# Mutating a minibinder against a Raoultibacter universal stress protein

The target is a universal stress protein from Raoultibacter, or possibly one domain of it.

Target sequence: MSYQKVLVAYDGSEHGKRALEAALELVDHDMASRLVVLHVVATHRGVEPMLEAGGLLASSDTEAFEDNDAQKIEREISELVRGREDIVEVMMRVGTPKIEIVHVADVHDCSLIVMGSRGLGAVRSMLGSVSTGVLAESEIPVLVMR

Starting minibinder: MSSLARALRLLGLDDRVISLIRALLLDEGEEYIALKQRPDGRIEASIVVDPDGSATVEVRVDDSDETYTFPFTREEIRRQ

The two are predicted to dock like this:
């Protein structure tokens, strides 16, 4: 039997919730699949090169905003995955969402990314900037849902 | 005889993902699924459900502006 590790990006939206629920259907706590649930807290202004040089600046700013939102998101994920915690790993990252999603999927050897989309309309106009970026950069399959 | 499941296998998806996609498309609430498959770095597909319950798969190869479309009836979505 081969293992499948699925990453789902969760942002607290209704599209993100449906993506998490779909990814939970893919996993099997009998050993066949595992789920990584990733939330990325977007950095203010999206400038990451200075984090290593200045260290404290980005941590200080993001910590102040992240504690309230990150705690709410973490509680939501815990409720949604209740009963399945043995095959679910929850990760919180700080950074640019499309970059962190692709990076975490690579580092954890995920075989599928699941995420929600945004908006309505024609096929190409239904994607948000995060899902568009993940589709462009991912080397593994990406399932984007409404 | 064609099926959506066979087409998705040719794109390199495994049977669990294919089963999930078919279930989502046959659920009347799901209108759009986008897929990216890159074992050779080149293929992007999207699936749109039409009002009659059929689906159209659009496939783009690499950075090409060319899009290939493949229609599937609801029965072809259901077929394994």
């Amino acid at each position: 039997m081969s293992y499948q590790k699925v990453l789902v990006a969760y942002d607290g939206s209704e599209h993100g919730k449906r993506a998490l629920e779909a990814a939970l259907e893919l996993v099997d706590h009998d050993m066949a699949s595992r789920l990584v649930v990733l939330h990325v807290v977007a950095t203010h202004r999206g400038v990451e090169p200075m984090l290593e040089a200045g260290g404290l600046l980005a941590s200080s700013d993001t910590e102040a905003f992240e504690d309230n939102d990150a705690q709410k998101i973490e509680r939501e994920i815990s409720e949604l995955v209740r009963g399945r915690e043995d095959i679910v790993e929850v990760m919180m990252r700080v950074g640019t969402p499309k970059i962190e999603i692709v990076h975490v999927a690579d580092v954890h050897d995920c075989s599928l990314i699941v995420m929600g989309s945004r908006g309505l309309g024609a096929v190409r106009s239904m994607l948000g900037s995060v899902s568009t970026g993940v589709l462009a950069e991912s080397e593994i399959p990406v399932l984007v849902m409404r | 005889m064609s099926s959506l499941a066979r087409a998705l296998r040719l794109l390199g998806l495994d049977d669990r993902v294919i089963s999930l996609i078919r279930a989502l498309l046959l659920d009347e609430g799901e209108e759009y699924i986008a897929l990216k498959q890159r074992p050779d770095g080149r293929i992007e597909a999207s699936i749109v459900v039409d009002p009659d319950g059929s689906a159209t798969v659009e496939v783009r190869v690499d950075d090409s502006d060319e899009t290939y479309t493949f229609p599937f009836t609801r029965e072809e979505i259901r077929r394994q």

All structures and all shifts in binding described here are computed predictions, and none has been checked by experiment.

1. K36R, in the binder's first strand, makes binding less likely by the model. In the starting design, K36 lies against target L135 and hydrogen-bonds to its backbone, while its own main chain pairs with target V142. The arginine variant cannot be placed with confidence. Since the charge is unchanged, the broader guanidinium group may simply fit this spot less well. The starting design remains the current lead.

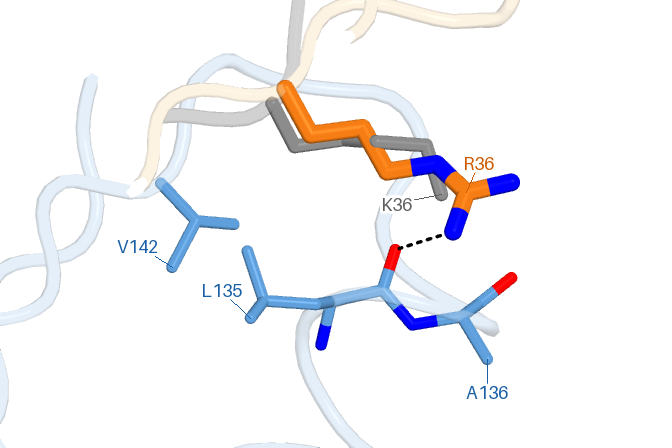
K36R beside target L135, A136 and V142, with the old side chain in gray, the new one in orange and target residues in blue. The close-ups each come from a single predicted structure, whose polar contacts are dashed; the text follows the consensus of the predictions, so the two can differ.

2. With E30Q, in the loop before that strand, the model finds the binder more likely to bind. The glutamate forms a salt bridge with target R18 and a hydrogen bond to the backbone of target R146. Glutamine keeps both partners, now holding R18 by a hydrogen bond, and binder E31 gains a main-chain bond to R146. A neutral amide may sit more comfortably here because it costs less to strip of water than a carboxylate. The mutation is kept.

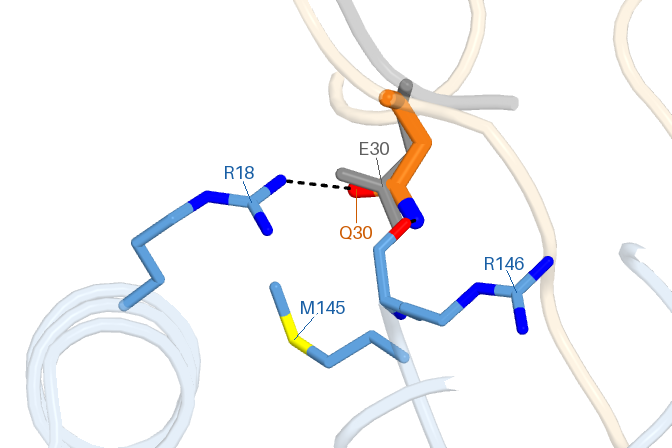
E30Q with target R18, M145 and R146.

3. I33V shortens a side chain in the first strand and lowers the modelled likelihood of binding. The isoleucine only grazes target L143 and V144, and valine grazes V144 alone. Yet the binder shifts: Q30 loses its bonds to target R18 and R146, and binder L20 leaves target A22, although new contacts form with target P141 and L143. The isoleucine may help set the binder's position, which its slight contacts would not suggest. It stays.

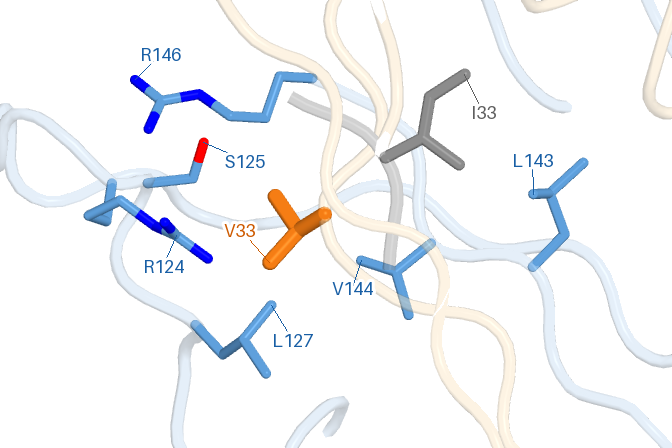
I33V near target L127, L143, V144 and R146.

4. L35A, further along the strand, is much less likely to bind, by the model. The leucine rests on target L143, as does binder I21 from the second helix. Alanine probably leaves a gap in this hydrophobic cluster, and the prediction settles on no reliable complex. The current lead is unchanged.

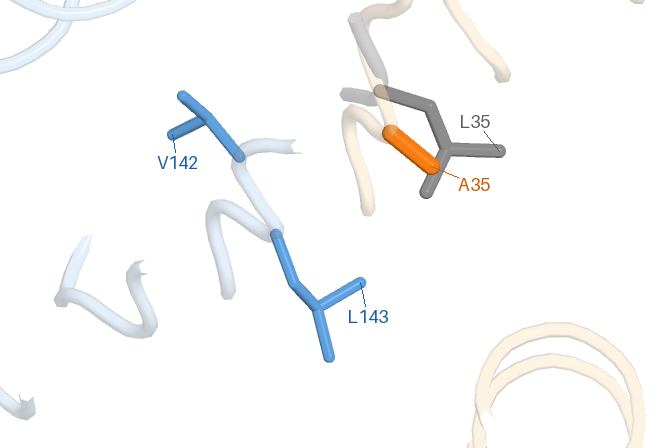
L35A opposite target V142 and L143.

5. The model rates L20W/G29Y/P39K far less likely to bind. L20, in the second helix, nestles against target A22 and L26. The loop residues G29 and P39 are peripheral, the first brushing target R18 and R146 and the second target E139. The variant has no dependable placement. Tryptophan could crowd the target helix, and replacing glycine or proline could reshape a loop, but the effects cannot be separated. None is kept.

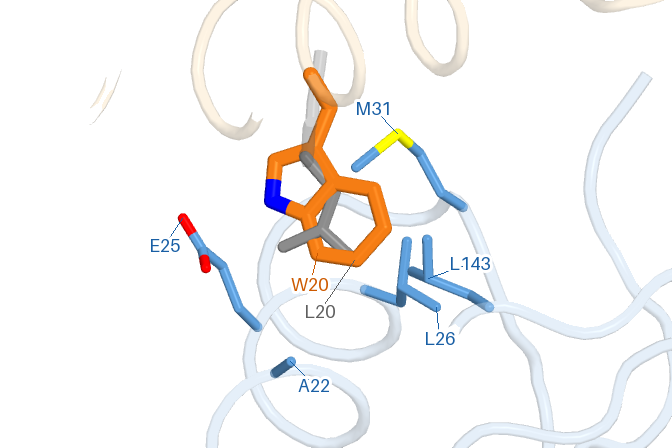
L20W with target A22, E25, L26, M31 and L143.

6. K36W brings a large drop in the predicted chance of binding. In the current lead, the lysine hydrogen-bonds to the backbones of target L135, A136 and S138, where a helix ends. Tryptophan makes only glancing contact with target L135, P141 and V142, the main-chain pairing with V142 is lost, and the binder moves. Taken with K36R, this suggests that the site suits a slender chain with a compact charged tip. Lysine is retained.

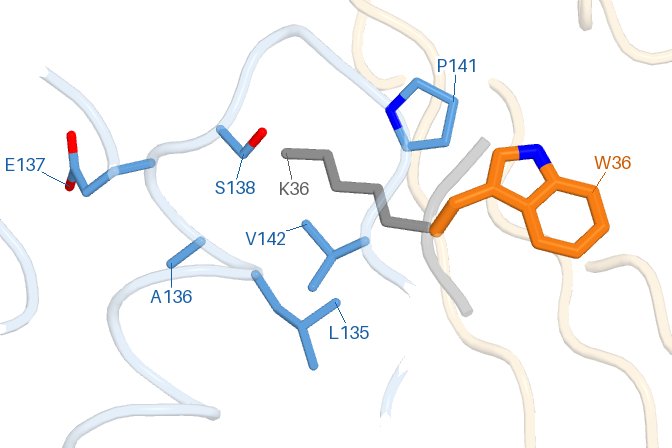
K36W among target L135, A136, S138, P141 and V142.

7. Y32L, at the start of the first strand, is more likely to bind, by the model. Tyrosine spreads over target R124, S125, L127 and R146. Leucine keeps only L127 and R146, along with the main-chain bond to R146. Elsewhere, binder D14 and V17 meet target Y3, and binder R16 bonds to the backbone of target L26. The smaller side chain may let the rest of the binder settle closer. This variant becomes the current lead.

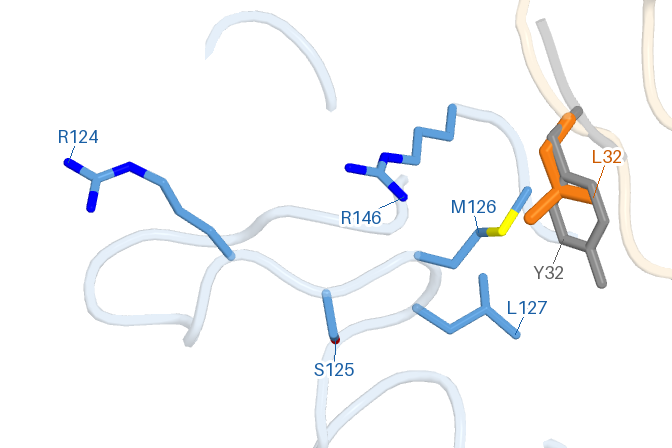
Y32L with target R124, S125, L127 and R146.

8. For L24F/Q30M/L32I, binding becomes much less likely in the model. Before the change, L24 in the second helix covers target M145, Q30 bonds to target R18 and R146, and L32 leans on target L127 and R146. Afterwards the binder has no trustworthy position. Methionine cannot reproduce the amide's hydrogen bonds, and the other mutations alter the shape of hydrophobic contacts, so any of them could be responsible. All are discarded.

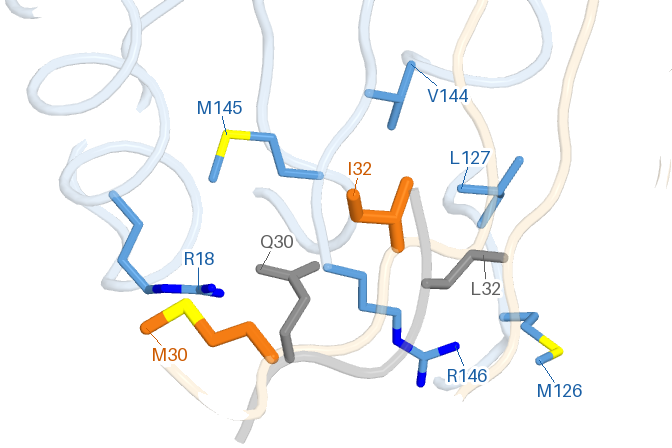
L32I and Q30M, laid onto the earlier design's pose, with target R18, L127, M145 and R146.

9. A23R/E31N/L35A raises the modelled likelihood of binding. In the second helix, A23 has no lasting contact, whereas arginine lies along target E25 and forms a salt bridge with it. N31 gives up the glutamate's salt bridge to target R146 but rests against that residue and keeps the main-chain bond. A35 leaves target L143 and pairs through its backbone with target V142, formerly the partner of binder K36. Binder I33 likewise pairs with target V144, so the strand appears to have slipped by one residue. That would give position 35 different surroundings and could explain why alanine, harmful alone in variant 4, is accepted here. No mutation can be credited individually, and all three pass into the current lead.

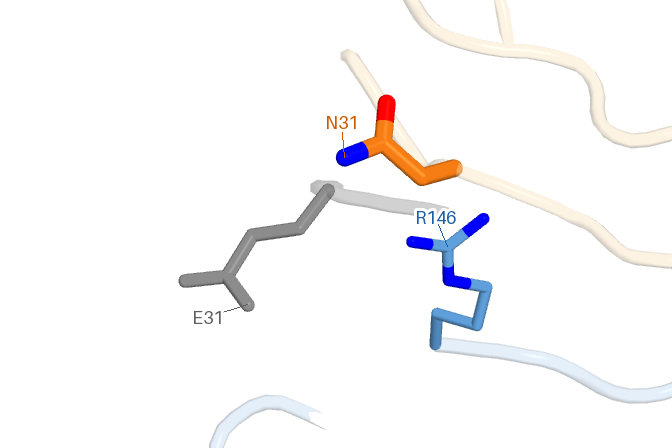
E31N next to target R146.

10. I33V, made on this new background, leaves the binder far less likely to bind, by the model. The isoleucine now sits among target L127, L135 and R146. Valine preserves the main-chain bond to target V144 but no longer reaches L127, and binder Q30 again loses target R18. The extra carbon appears to matter in both arrangements, here probably by filling a hydrophobic hollow. Isoleucine stays.

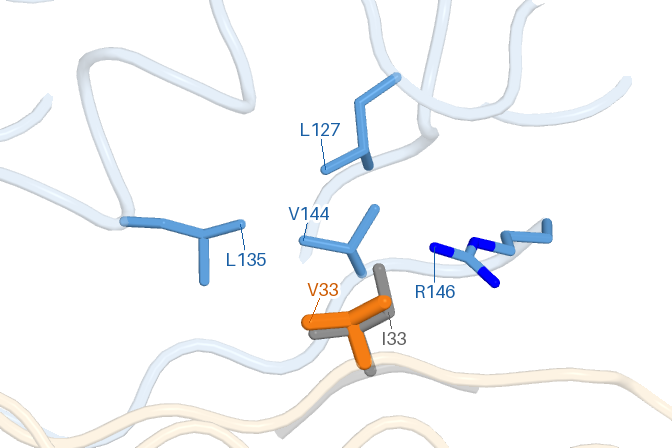
I33V with target L127, L135, V144 and R146.

11. R23E reverses a charge on the second helix, and the modelled prospect of binding falls steeply. The arginine lies against target E25 in a salt bridge, while the glutamate variant yields no convincing complex. Repulsion between neighboring carboxylates is the likely cause. The result supports keeping R23, though it does not show how much arginine gains over alanine.

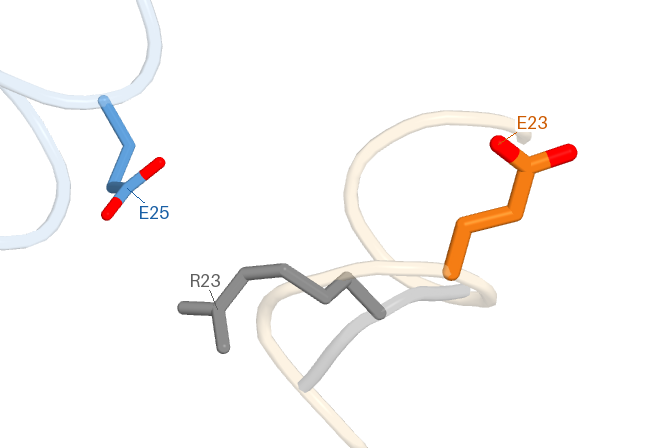
R23E facing target E25.

12. By the model, A35K is much less likely to bind. Alanine contributes through its main-chain bond to target V142, and with lysine the binder's placement becomes uncertain. In the shifted strand, a long cationic chain might crowd the area around target L135, where binder R42 now sits, although the contacts do not establish this. A35 is kept.

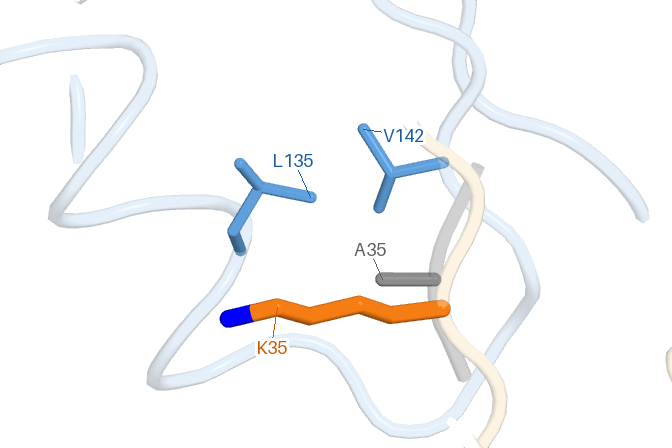
A35K near target L135 and V142.

13. Q30E restores the starting residue and sharply reduces the predicted likelihood of binding. Glutamine bonds to target R18 and the backbone of R146, and also lies on target M145. No reliable structure emerges with glutamate, even though it could in principle pair with R18. As in variant 2, the amide is preferred, perhaps because it can donate hydrogen bonds as well as accept them and brings no charge against the methionine. Q30 remains.

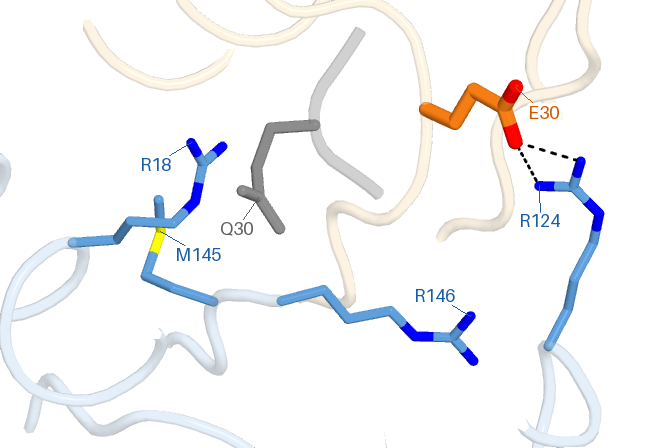
Q30E with target R18, R124, M145 and R146.

14. V17I/Q30G/V48W is far less likely to bind in the model's estimate. In the second helix, V17 touches target L26, whereas isoleucine only skims target Q4 and L112. Glycine at position 30 keeps a backbone bond to target R146 but loses R18 and M145. In the second strand, W48 reaches target L127, where valine had no steady partner. The binder shifts, its A34 and K36 resume the original strand pairing, and its L20 leaves target A22 and E25. Losing the glutamine is a plausible cause, but it is not isolated. The current lead stands.

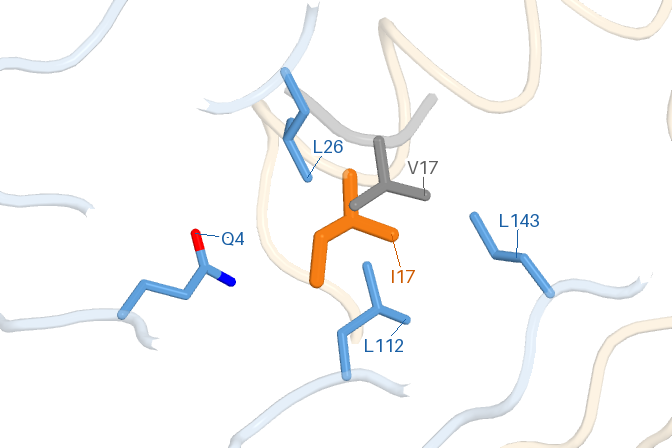
V17I with target Q4, L26, L112 and L143.

15. The model judges V48D more likely to bind. Where valine makes no persistent contact, aspartate forms a salt bridge with target R146, while binder V17 loses its contact with target L26. The arginine has lacked its acidic partner since binder E31 was replaced, and D48 appears to supply one from the second strand. The mutation is carried forward.

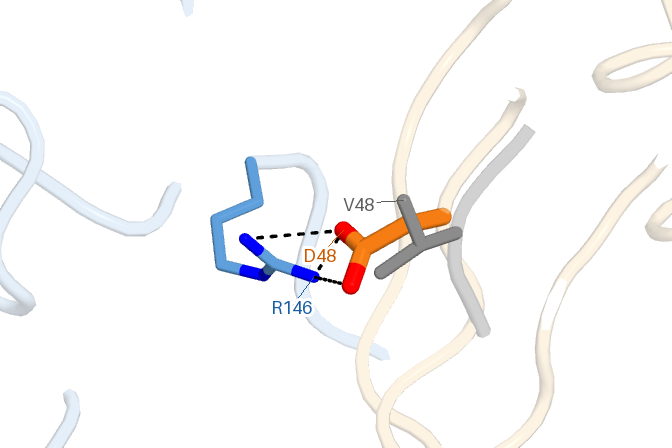
V48D and target R146.

16. N31F, in the loop leading into the first strand, makes binding much less likely by the model. Like asparagine, phenylalanine rests against target R146 and keeps the main-chain bond to it. The losses lie elsewhere: binder R23 no longer lies along target E25, I33 leaves target R146, and R42 comes off target L135, though V17 regains target L26. The ring may nudge the binder out of place, but the local contacts do not explain so large a drop. N31 is retained.

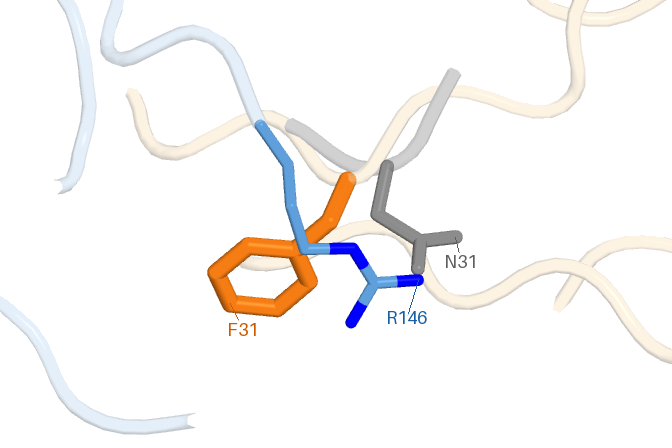
N31F alongside target R146.

The best design overall is variant 15, which carries A23R/E30Q/E31N/Y32L/L35A/V48D. Its interface is predicted with confidence, and by the model it is far more likely to bind than the starting design.

Final minibinder: MSSLARALRLLGLDDRVISLIRRLLLDEGQNLIAAKQRPDGRIEASIDVDPDGSATVEVRVDDSDETYTFPFTREEIRRQ

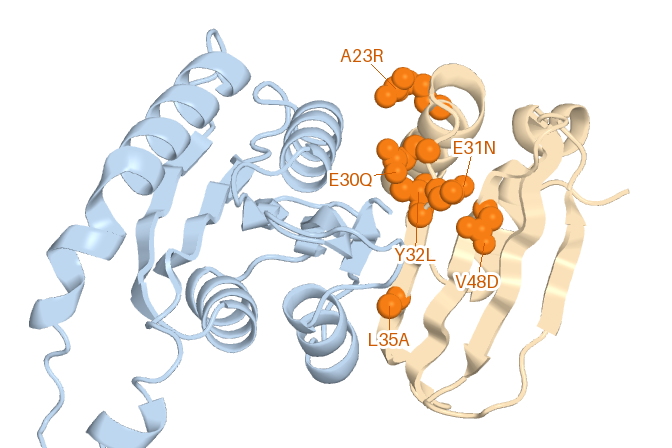
The final complex, with the target in pale blue, the binder in pale orange and the side chains that differ from the start as orange spheres.

The predictions favor a binder that lays a strand along the target's last strand, with the main chains of binder N31, I33 and A35 bonding to target R146, V144 and V142. Hydrophobic side chains flank this pairing. On one side, binder I33 fills the space by target L127 and L135, and needs the full reach of isoleucine. On the other, binder I21, L24 and L32 cover target L143 and M145, while L20 lies against target A22, E25 and L26.

Around this core, the favored polar residues are a neutral glutamine at binder position 30 for target R18, an arginine at 23 for target E25, and an aspartate at 48 for target R146. Binder R16 and R42 add hydrogen bonds to the target backbone at L26 and L135. The model disfavors acids at binder positions 23 and 30, valine at 33, and aromatic bulk at 31, and it prefers leucine to tyrosine at 32. Other preferences depend on how the strands align: the original pairing favors leucine at 35 and lysine at 36, whereas the final one accepts alanine at 35 and disfavors lysine there.